The target was the excisionase from Providencia.

Target sequence: MTLDNAYMTTKDVCEHLRISSRTLDRRRKRAVLPFPEPDCSYQGSENRWFKYKVLEWQTKDSELSKASRK

Starting nanobody (both chains numbered sequentially): QVQLVETGGGLVQAGGSLRLSCAASGNTSGIIMMGWYRQAPGKQRELVAAILYQGLTAYADSVQGRFTISRDNAKNAVYLQMNSLTPEDTAVYFCNAKSLDRGRRPAFYDYWGQGTQVTVSS

The two are predicted to dock like this:
């Protein structure tokens, strides 16, 4: 049990990535490197992701964008 | 192709410490992150620790405060210092590297070592 391993809500993710919730939704549906599925998702409740998965995705997205820009 | 070689596993008494090492060789220029995962018998492989974008670190809840991941960029190596070990830490520990292949079609790959056994006796 560790109180420091934070889940990120949709709001937290959007603030972290500096994007809108609509942009996040598009990235979740993206064919190439979609934003990961939530780690905790209850019917009728807010989605939550482990911070590690958000950071991992962010790293991959950044590196992919560099490769695409040539 | 990236090859990962783990060292440092073994048998240790509860309360003890071990230091795992993982050296990457081959085409390492594409590596964007490295980390450690573990798998105990009958359980799924789980993240233990990772070094991410610009050296940010992440830890599983169960090891926070006891384990420390570090990186030696000159050697393409990562280390896991494991302190205050308990029998629940007993597992095969796997080194992982994630890379982006920037060839004709960019793609992400995971590379895994063979694993090193860590056994913590009570």
């Amino acid at each position: 049990m560790t109180l420091d391993n934070a889940y990120m809500t949709t709001k937290d993710v959007c603030e972290h990535l500096r994007i809108s919730s609509r942009t996040l939704d598009r990235r979740r549906k993206r064919a190439v490197l979609p934003f990961p599925e939530p780690d905790c998702s209850y019917q009728g409740s807010e989605n939550r992701w482990f911070k590690y998965k958000v950071l991992e995705w962010q790293t991959k997205d950044s590196e992919l964008s560099k490769a695409s820009r040539k | 192709q990236v090859q990962l070689v783990e060292t440092g596993g073994g048998l240790v008494q509860a309360g003890g410490s071990l230091r795992l090492s993982c050296a990457a060789s081959g085409n390492t220029s594409g590596i964007i992150m490295m980390g450690w995962y573990r798998q105990a018998p009958g359980k799924q492989r789980e993240l233990v620790a990772a070094i991410l974008y610009q050296g940010l670190t992440a830890y599983a809840d169960s090891v926070q405060g006891r384990f420390t991941i570090s990186r030696d960029n000159a050697k393409n190596a990562v280390y896991l210092q494991m302190n205050s070990l308990t029998p629940e830490d007993t597992a095969v520990y796997f080194c992982n590297a994630k890379s982006l292949d920037r060839g004709r079609r960019p793609a992400f790959y995971d590379y895994w070592g063979q694993g090193t056994q860590v056994t913590v006796s009570s």

All structures and outcomes here were computed rather than measured, so read every effect on binding as a prediction.

## Trial 1

The nanobody received L52I in CDR2, with L100F, R102Y and F108L in CDR3, and ranked lower than the starting design. Leu52 had rested on the target's Leu55, while Leu100 and Phe108 shared its Leu64, and Arg102 formed a salt bridge with its Glu63. Tyrosine cannot supply that positive charge, which may have mattered. But the variant could not be placed reliably, and no single mutation could be blamed.

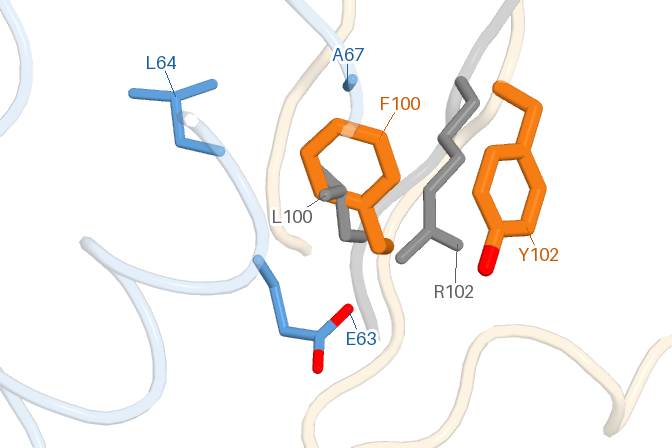
L100F and R102Y overlaid on the earlier pose near target Glu63, Leu64 and Ala67, with old side chains gray, new ones orange and target residues blue. In every panel, a dashed line is a polar contact in that particular model; some don't hold up in repeat predictions, and the text doesn't count them.

## Trial 2

Pairing I32G in CDR1 with L52V also scored below the start. Ile32 had lain against the target's Lys60 and Glu63. Glycine removed that side chain altogether, and valine shortened the one reaching target Leu55. Lost packing was a plausible cause, though the complex was too uncertain to show it.

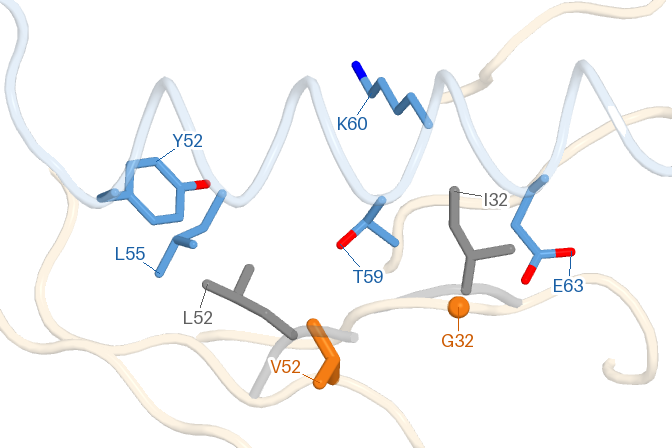
L52V and I32G overlaid on the earlier pose, with target Tyr52, Leu55, Thr59, Lys60 and Glu63.

## Trial 3

With L52T and T57K, both in CDR2, predicted affinity rose sharply, and this became the best design so far. The smaller Thr52 still touched target Leu55. Thr57 had made no steady contact, whereas Lys57 formed a backbone hydrogen bond to target Lys51.

The pose shifted too. The binder's Tyr53 gained a hydrogen bond to target Glu63, its Leu56 met target Leu55, and its Ala58 met target Lys51, while its Phe108 left target Leu33. The benefit probably came from this reseating of CDR2, though neither mutation was tested alone.

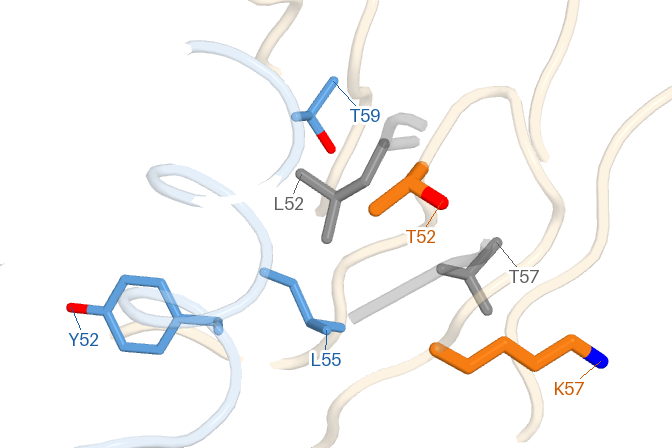
L52T and T57K beside target Tyr52, Leu55 and Thr59.

## Trial 4

The CDR2 mutations Y53L and L56M outperformed that design in silico, and both were carried forward. Tyr53 had packed on the target's Thr59 and Glu63 and hydrogen-bonded to its Glu63 and Lys66; leucine only grazed the surface. Met56, however, kept the contact with target Leu55 and extended to Gln58, as a longer, flexible side chain can. The binder's Met33 also settled against target Thr59, while framework Gln64 left target Asp4. The added packing may have outweighed exposed hydrogen bonds, which compete with water.

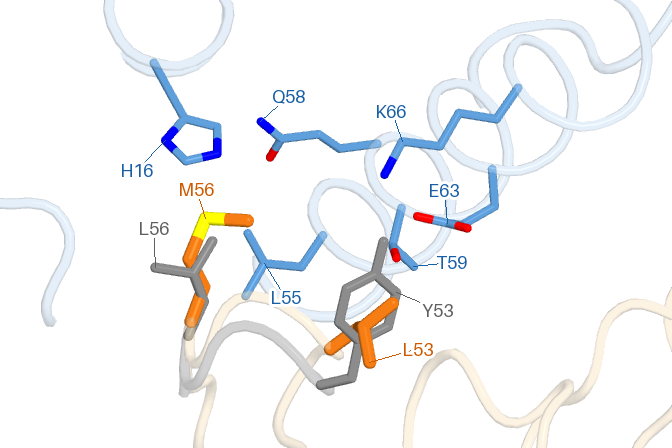
Y53L and L56M among target His16, Leu55, Gln58, Thr59, Glu63 and Lys66.

## Trial 5

The modelled interface improved with M33I in CDR1, Q54Y in CDR2, and K98V and S99A in CDR3, making this the best design so far. Ile33 kept methionine's contacts with target Glu56 and Thr59 and added Tyr52. Where Gln54 had only brushed the target, Tyr54 packed on Thr59 and Ser62 and hydrogen-bonded to Glu63, a fitting job for a ring tipped with a hydroxyl.

Val98 gave up lysine's salt bridge to target Glu56, and position 99 made no steady contact before or after. Elsewhere, the binder's Ala50 met target Tyr52 and its Leu53 met target Glu63, while its Thr52 left target Leu55. The new packing apparently more than repaid the salt bridge, but the credit belonged to the set.

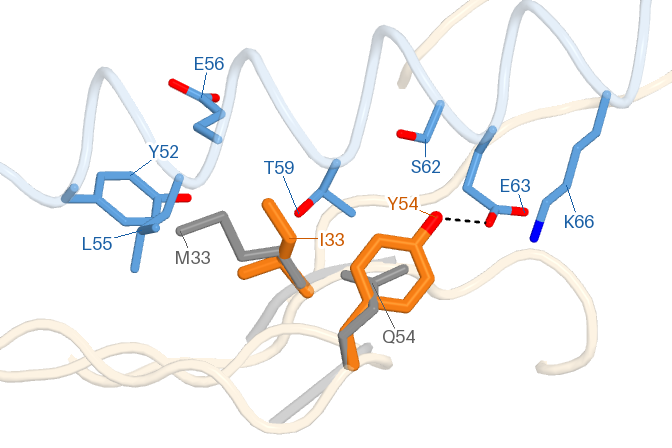
M33I and Q54Y with target Tyr52, Leu55, Glu56, Thr59, Ser62, Glu63 and Lys66.

## Trial 6

I32T and Y54A together ranked far lower than the best design so far. Thr32 kept the target's Thr59 and Glu63 but lost Lys60, and Ala54 retained none of tyrosine's contacts. The binder's Leu53 and Leu100 also came away from target Glu63 and Leu64, respectively. Trimming these side chains seemed to loosen the hold along that helix.

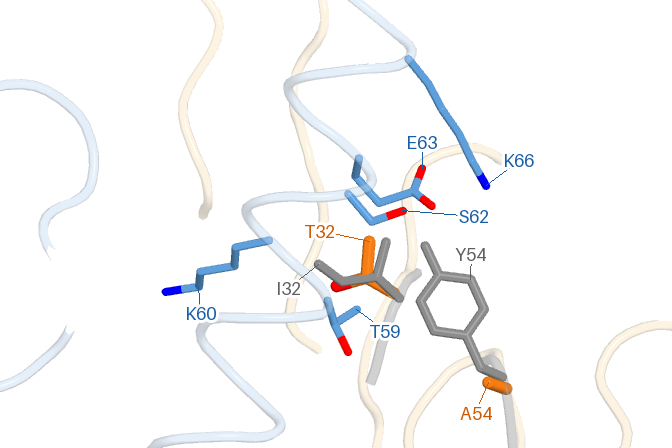
I32T and Y54A near target Thr59, Lys60, Ser62, Glu63 and Lys66.

## Trial 7

Predicted affinity fell with I33M and T52N. Met33 touched the target's Leu55 and Glu56 but lost its Tyr52 and Thr59. Asn52 added a hydrogen bond to target Thr59, on which threonine had simply packed, yet the binder's Tyr54 lost contact with that same residue. The new bond apparently did not make up for the altered packing.

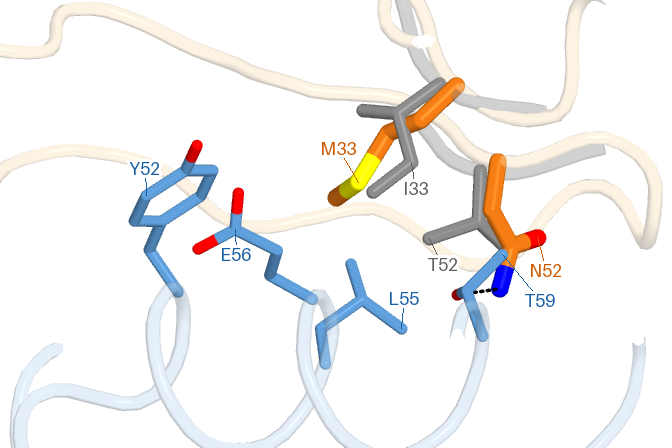
I33M and T52N facing target Tyr52, Leu55, Glu56 and Thr59.

## Trial 8

A variant carrying I33D, T52Q, M56T and R102V underperformed badly in silico. No trustworthy binding arrangement emerged, so any explanation rested on the old contacts. Aspartate put a negative charge where Ile33 had touched target Glu56, and valine removed the charge that paired with target Glu63. Glutamine lengthened the side chain against target Thr59, while threonine shortened the reach toward target Leu55 and Gln58.

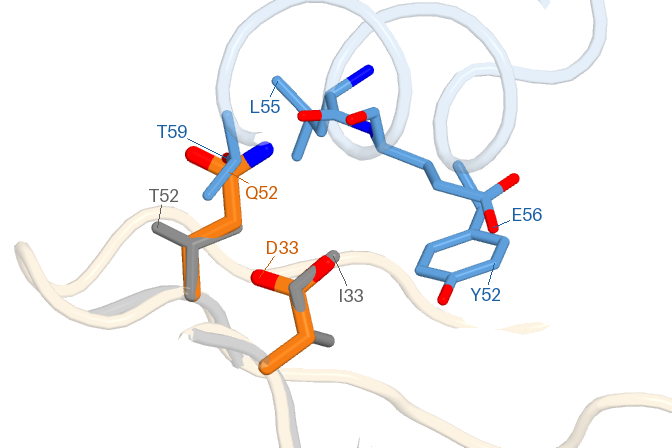
I33D and T52Q overlaid on the earlier pose, with target Tyr52, Leu55, Glu56 and Thr59.

## Trial 9

T52S with F108Q scored far below the best design so far. Serine lacks the methyl group of Thr52, which had rested on target Thr59. Glutamine replaced a ring that had covered target Lys60 and Leu64 with a polar amide. Both reduced the nonpolar surface on offer, a possible reason why no convincing pose was found.

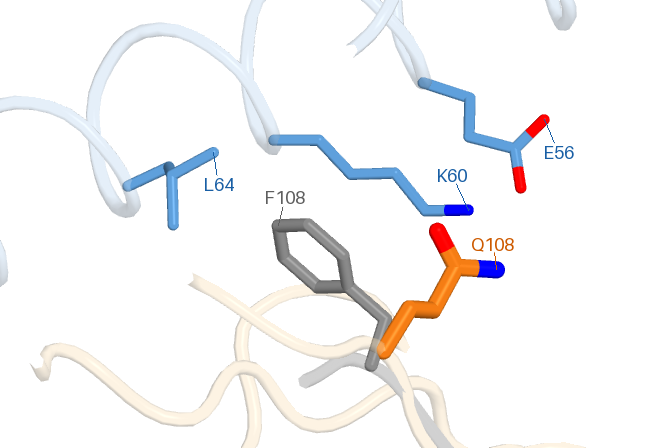
F108Q overlaid on the earlier pose near target Glu56, Lys60 and Leu64.

## Trial 10

The modelled interface deteriorated greatly under Y54W and L100W. Trp54 packed on the target's Gln58, Thr59 and Ser62 but lost tyrosine's hydrogen bond to Glu63. Trp100 touched the same target residues as leucine, Glu63 and Leu64. Although the binder's Phe108 now reached Glu63, its Leu53 lost that contact and its Arg102 lost the salt bridge. The bulkier rings seemed to disrupt the polar pairings around this glutamate.

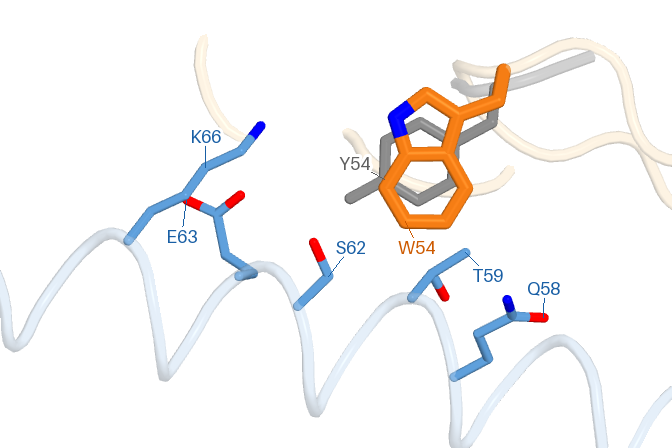
Y54W beside target Gln58, Thr59, Ser62, Glu63 and Lys66.

## Trial 11

After I33L and V98Y, the design ranked much lower. Leucine changed the branching of a side chain that had fitted against target Tyr52, Glu56 and Thr59. Tyrosine put a large ring where Val98 had only skimmed target Tyr52 and Lys60. Crowding was conceivable, but the pose was too doubtful to confirm it.

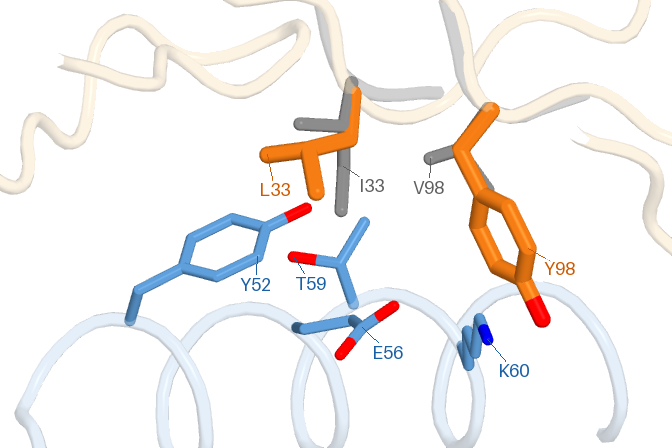
I33L and V98Y overlaid on the earlier pose, with target Tyr52, Glu56, Thr59 and Lys60.

## Trial 12

Combining I33L with T52F, Y54H and Y59F in CDR2 lowered predicted affinity. Leu33 kept the target's Tyr52 and Glu56 but lost Thr59. Phe52 also left Thr59, lying instead on target Tyr52, Leu55 and Glu56. His54 made only glancing contact, without the hydrogen bond to target Glu63, and binder position 59 remained peripheral. The binder's Leu100 lost target Leu64 as well. The thinner coverage of target Thr59 may have cost more than the new ring provided.

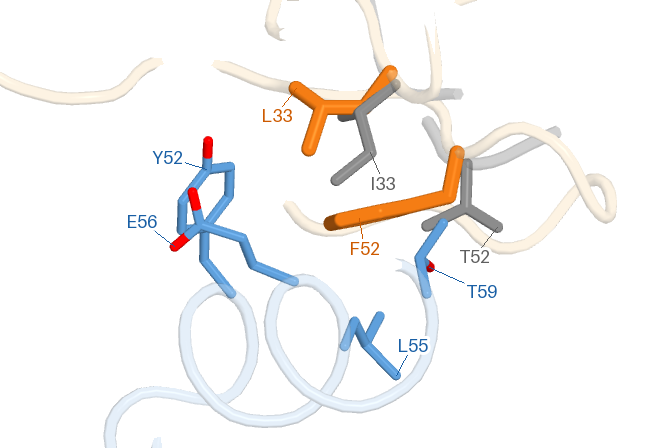
I33L and T52F against target Tyr52, Leu55, Glu56 and Thr59.

## Trial 13

I32N and F108L scored well below the best design so far, by a wide margin. Ile32 and Phe108 had both leaned on target Lys60, whose long hydrocarbon stem can accept nonpolar partners. A polar asparagine and a smaller leucine may have covered it poorly, though the model offered no dependable placement to inspect.

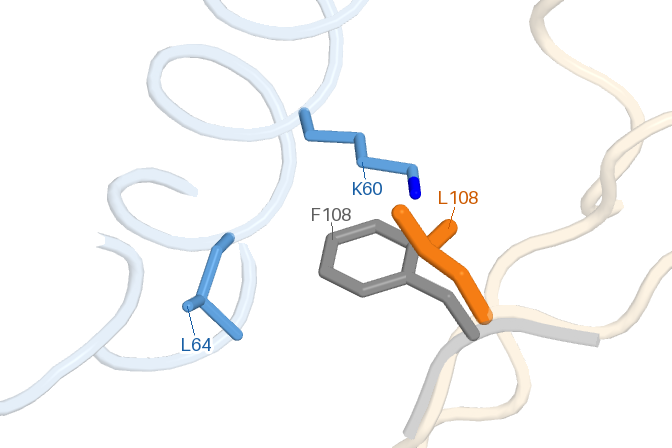
F108L overlaid on the earlier pose beside target Lys60 and Leu64.

## Trial 14

In silico, the CDR2 pair M56W and A58D underperformed heavily. Trp56 kept target Gln58 but lost Leu55. Asp58 retained alanine's contacts with target Lys51 and Tyr52, added Leu55, and hydrogen-bonded to the Tyr52 backbone. The binder's Phe108 also regained target Leu33. These contacts did not readily explain the result, although partly burying a carboxylate could have been costly.

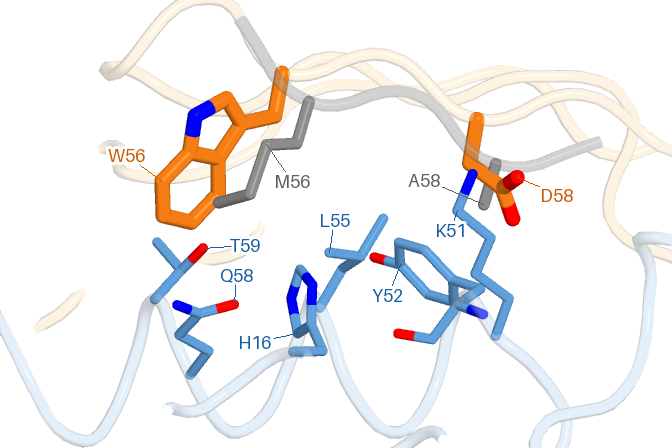
A58D and M56W among target His16, Lys51, Tyr52, Leu55, Gln58 and Thr59.

## Trial 15

With I33L, T52N, L53N and R102L, the modelled interface deteriorated. Asn52 hydrogen-bonded to target Thr59, Asn53 to target Glu63, and framework Tyr37 to target Tyr52. Against that, Leu102 kept target Ala67 but could not form the salt bridge. The binder's Leu33 and Tyr54 lost target Thr59, and its Leu100 lost target Leu64. Extra hydrogen bonds again seemed poor compensation for what was given up.

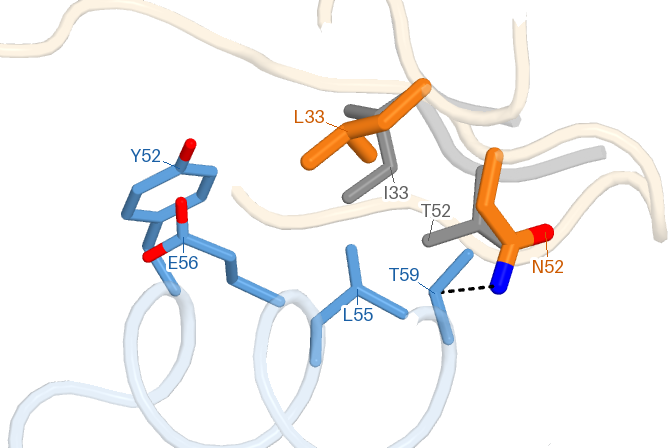
I33L and T52N near target Tyr52, Leu55, Glu56 and Thr59.

## Trial 16

Predicted affinity fell steeply with I33M, T52N, Y54Q and M56L. The first two made the same contacts as in trial 7. Gln54, however, had no steady partner, and Leu56 kept target Leu55 while losing Gln58. The binder's Phe108 reached target Leu33, but its Asp110 came close to the like-charged target Glu56. The larger drop than in trial 7 suggested that Tyr54, Met56 or both were valuable.

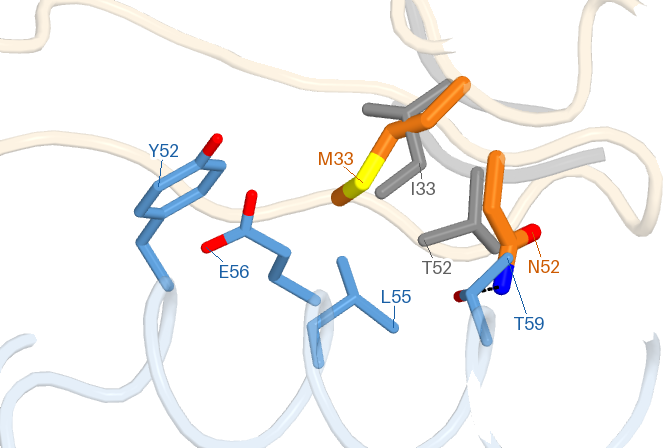
I33M and T52N with target Tyr52, Leu55, Glu56 and Thr59.

## Trial 17

The variant with I32N and Y54K ranked far lower. The nanobody adopted a different pose, in which Asn32 hydrogen-bonded to the backbone of target Asp39 and packed on Cys40. Lys54 found no lasting partner, although tyrosine had sat beside the acidic target Glu63. Together, Ile32 and Tyr54 had probably helped hold the binder on that helix.

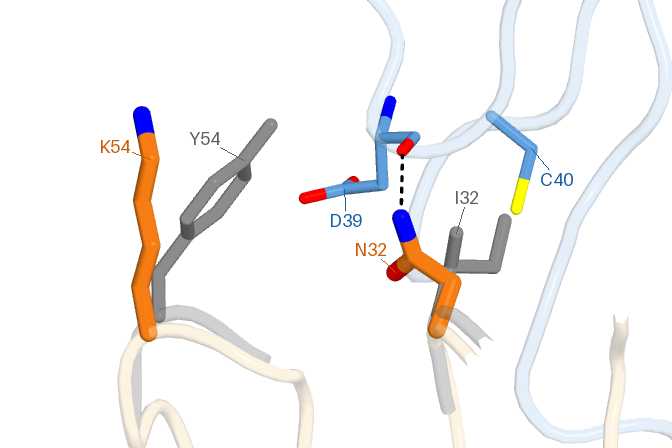
I32N and Y54K, with the old binder overlaid on the new pose near target Asp39 and Cys40.

## Trial 18

I33E, Y54A, M56H and Y59W scored far below the best design so far. Glutamate risked repulsion from target Glu56, and alanine removed the ring lying on target Thr59 and Ser62. Histidine replaced the flexible chain on target Leu55 and Gln58, while tryptophan enlarged a residue that had hardly met the target. With the pose unresolved, these effects could not be separated.

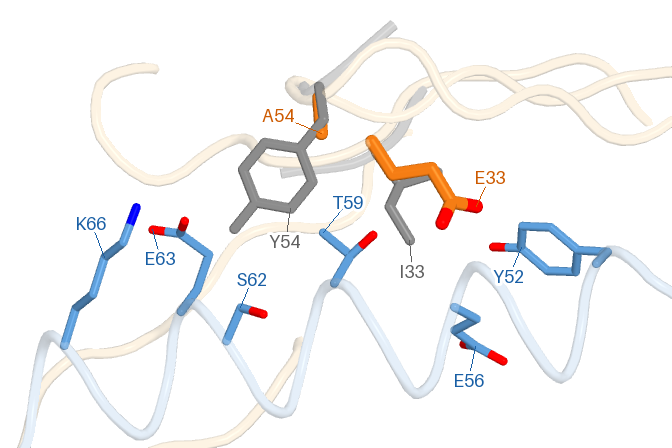
I33E and Y54A overlaid on the earlier pose, with target Tyr52, Glu56, Thr59, Ser62, Glu63 and Lys66.

## Trial 19

L53Y with F108Y underperformed by a large margin in silico. Leu53 had packed on target Glu63, and Phe108 on target Lys60 and Leu64. Tyrosine at 53 had been accommodated earlier, but might now have competed with Tyr54, and a hydroxyl at 108 might have been awkward to bury. No reliable structure was obtained to test either idea.

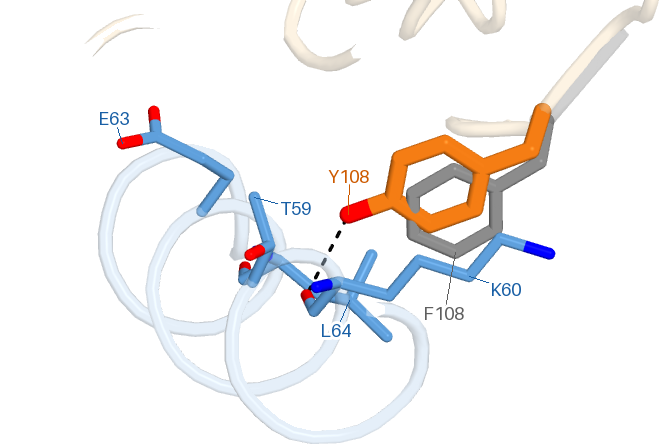
F108Y near target Thr59, Lys60, Glu63 and Leu64.

## What the predictions favored

The best design overall came from trial 5. It carried M33I, L52T, Y53L, Q54Y, L56M, T57K, K98V and S99A, ranked far higher than the start, and had a confidently predicted interface.

Final nanobody: QVQLVETGGGLVQAGGSLRLSCAASGNTSGIIIMGWYRQAPGKQRELVAAITLYGMKAYADSVQGRFTISRDNAKNAVYLQMNSLTPEDTAVYFCNAVALDRGRRPAFYDYWGQGTQVTVSS

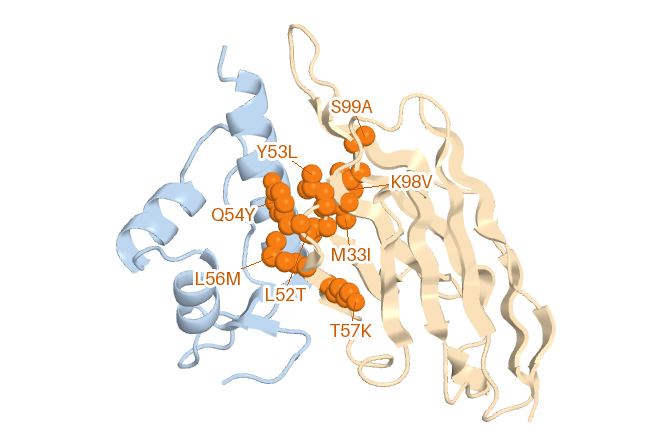
The final complex, with the target pale blue, the binder pale orange and the side chains that differ from the start as orange spheres.

The predictions favored a close, largely nonpolar fit along the target's helical surface from Lys51 to Ala67. In CDR1, branched isoleucines at 32 and 33 covered target Tyr52, Glu56, Thr59, Lys60 and Glu63. CDR2 did best with a small Thr52, an aliphatic Leu53, a flexible Met56 on target Leu55 and Gln58, and a compact Ala58. In CDR3, Leu100, Pro106 and Phe108 gathered around target Leu64, while framework Leu47 lay on target Phe50 and Tyr52. The main polar partner was target Glu63, which took a hydrogen bond from Tyr54 and a salt bridge from Arg102.

The changes to avoid were acidic residues at binder position 33 or 58, tiny or polar replacements for Ile32, tryptophan at 54, 56 or 100, and the loss of Tyr54, Arg102 or Phe108. Because mutations always came in groups, these were trends rather than isolated effects. Across them, the models favored keeping target Thr59 and Leu64 covered and Glu63 paired over adding hydrogen bonds or bulk.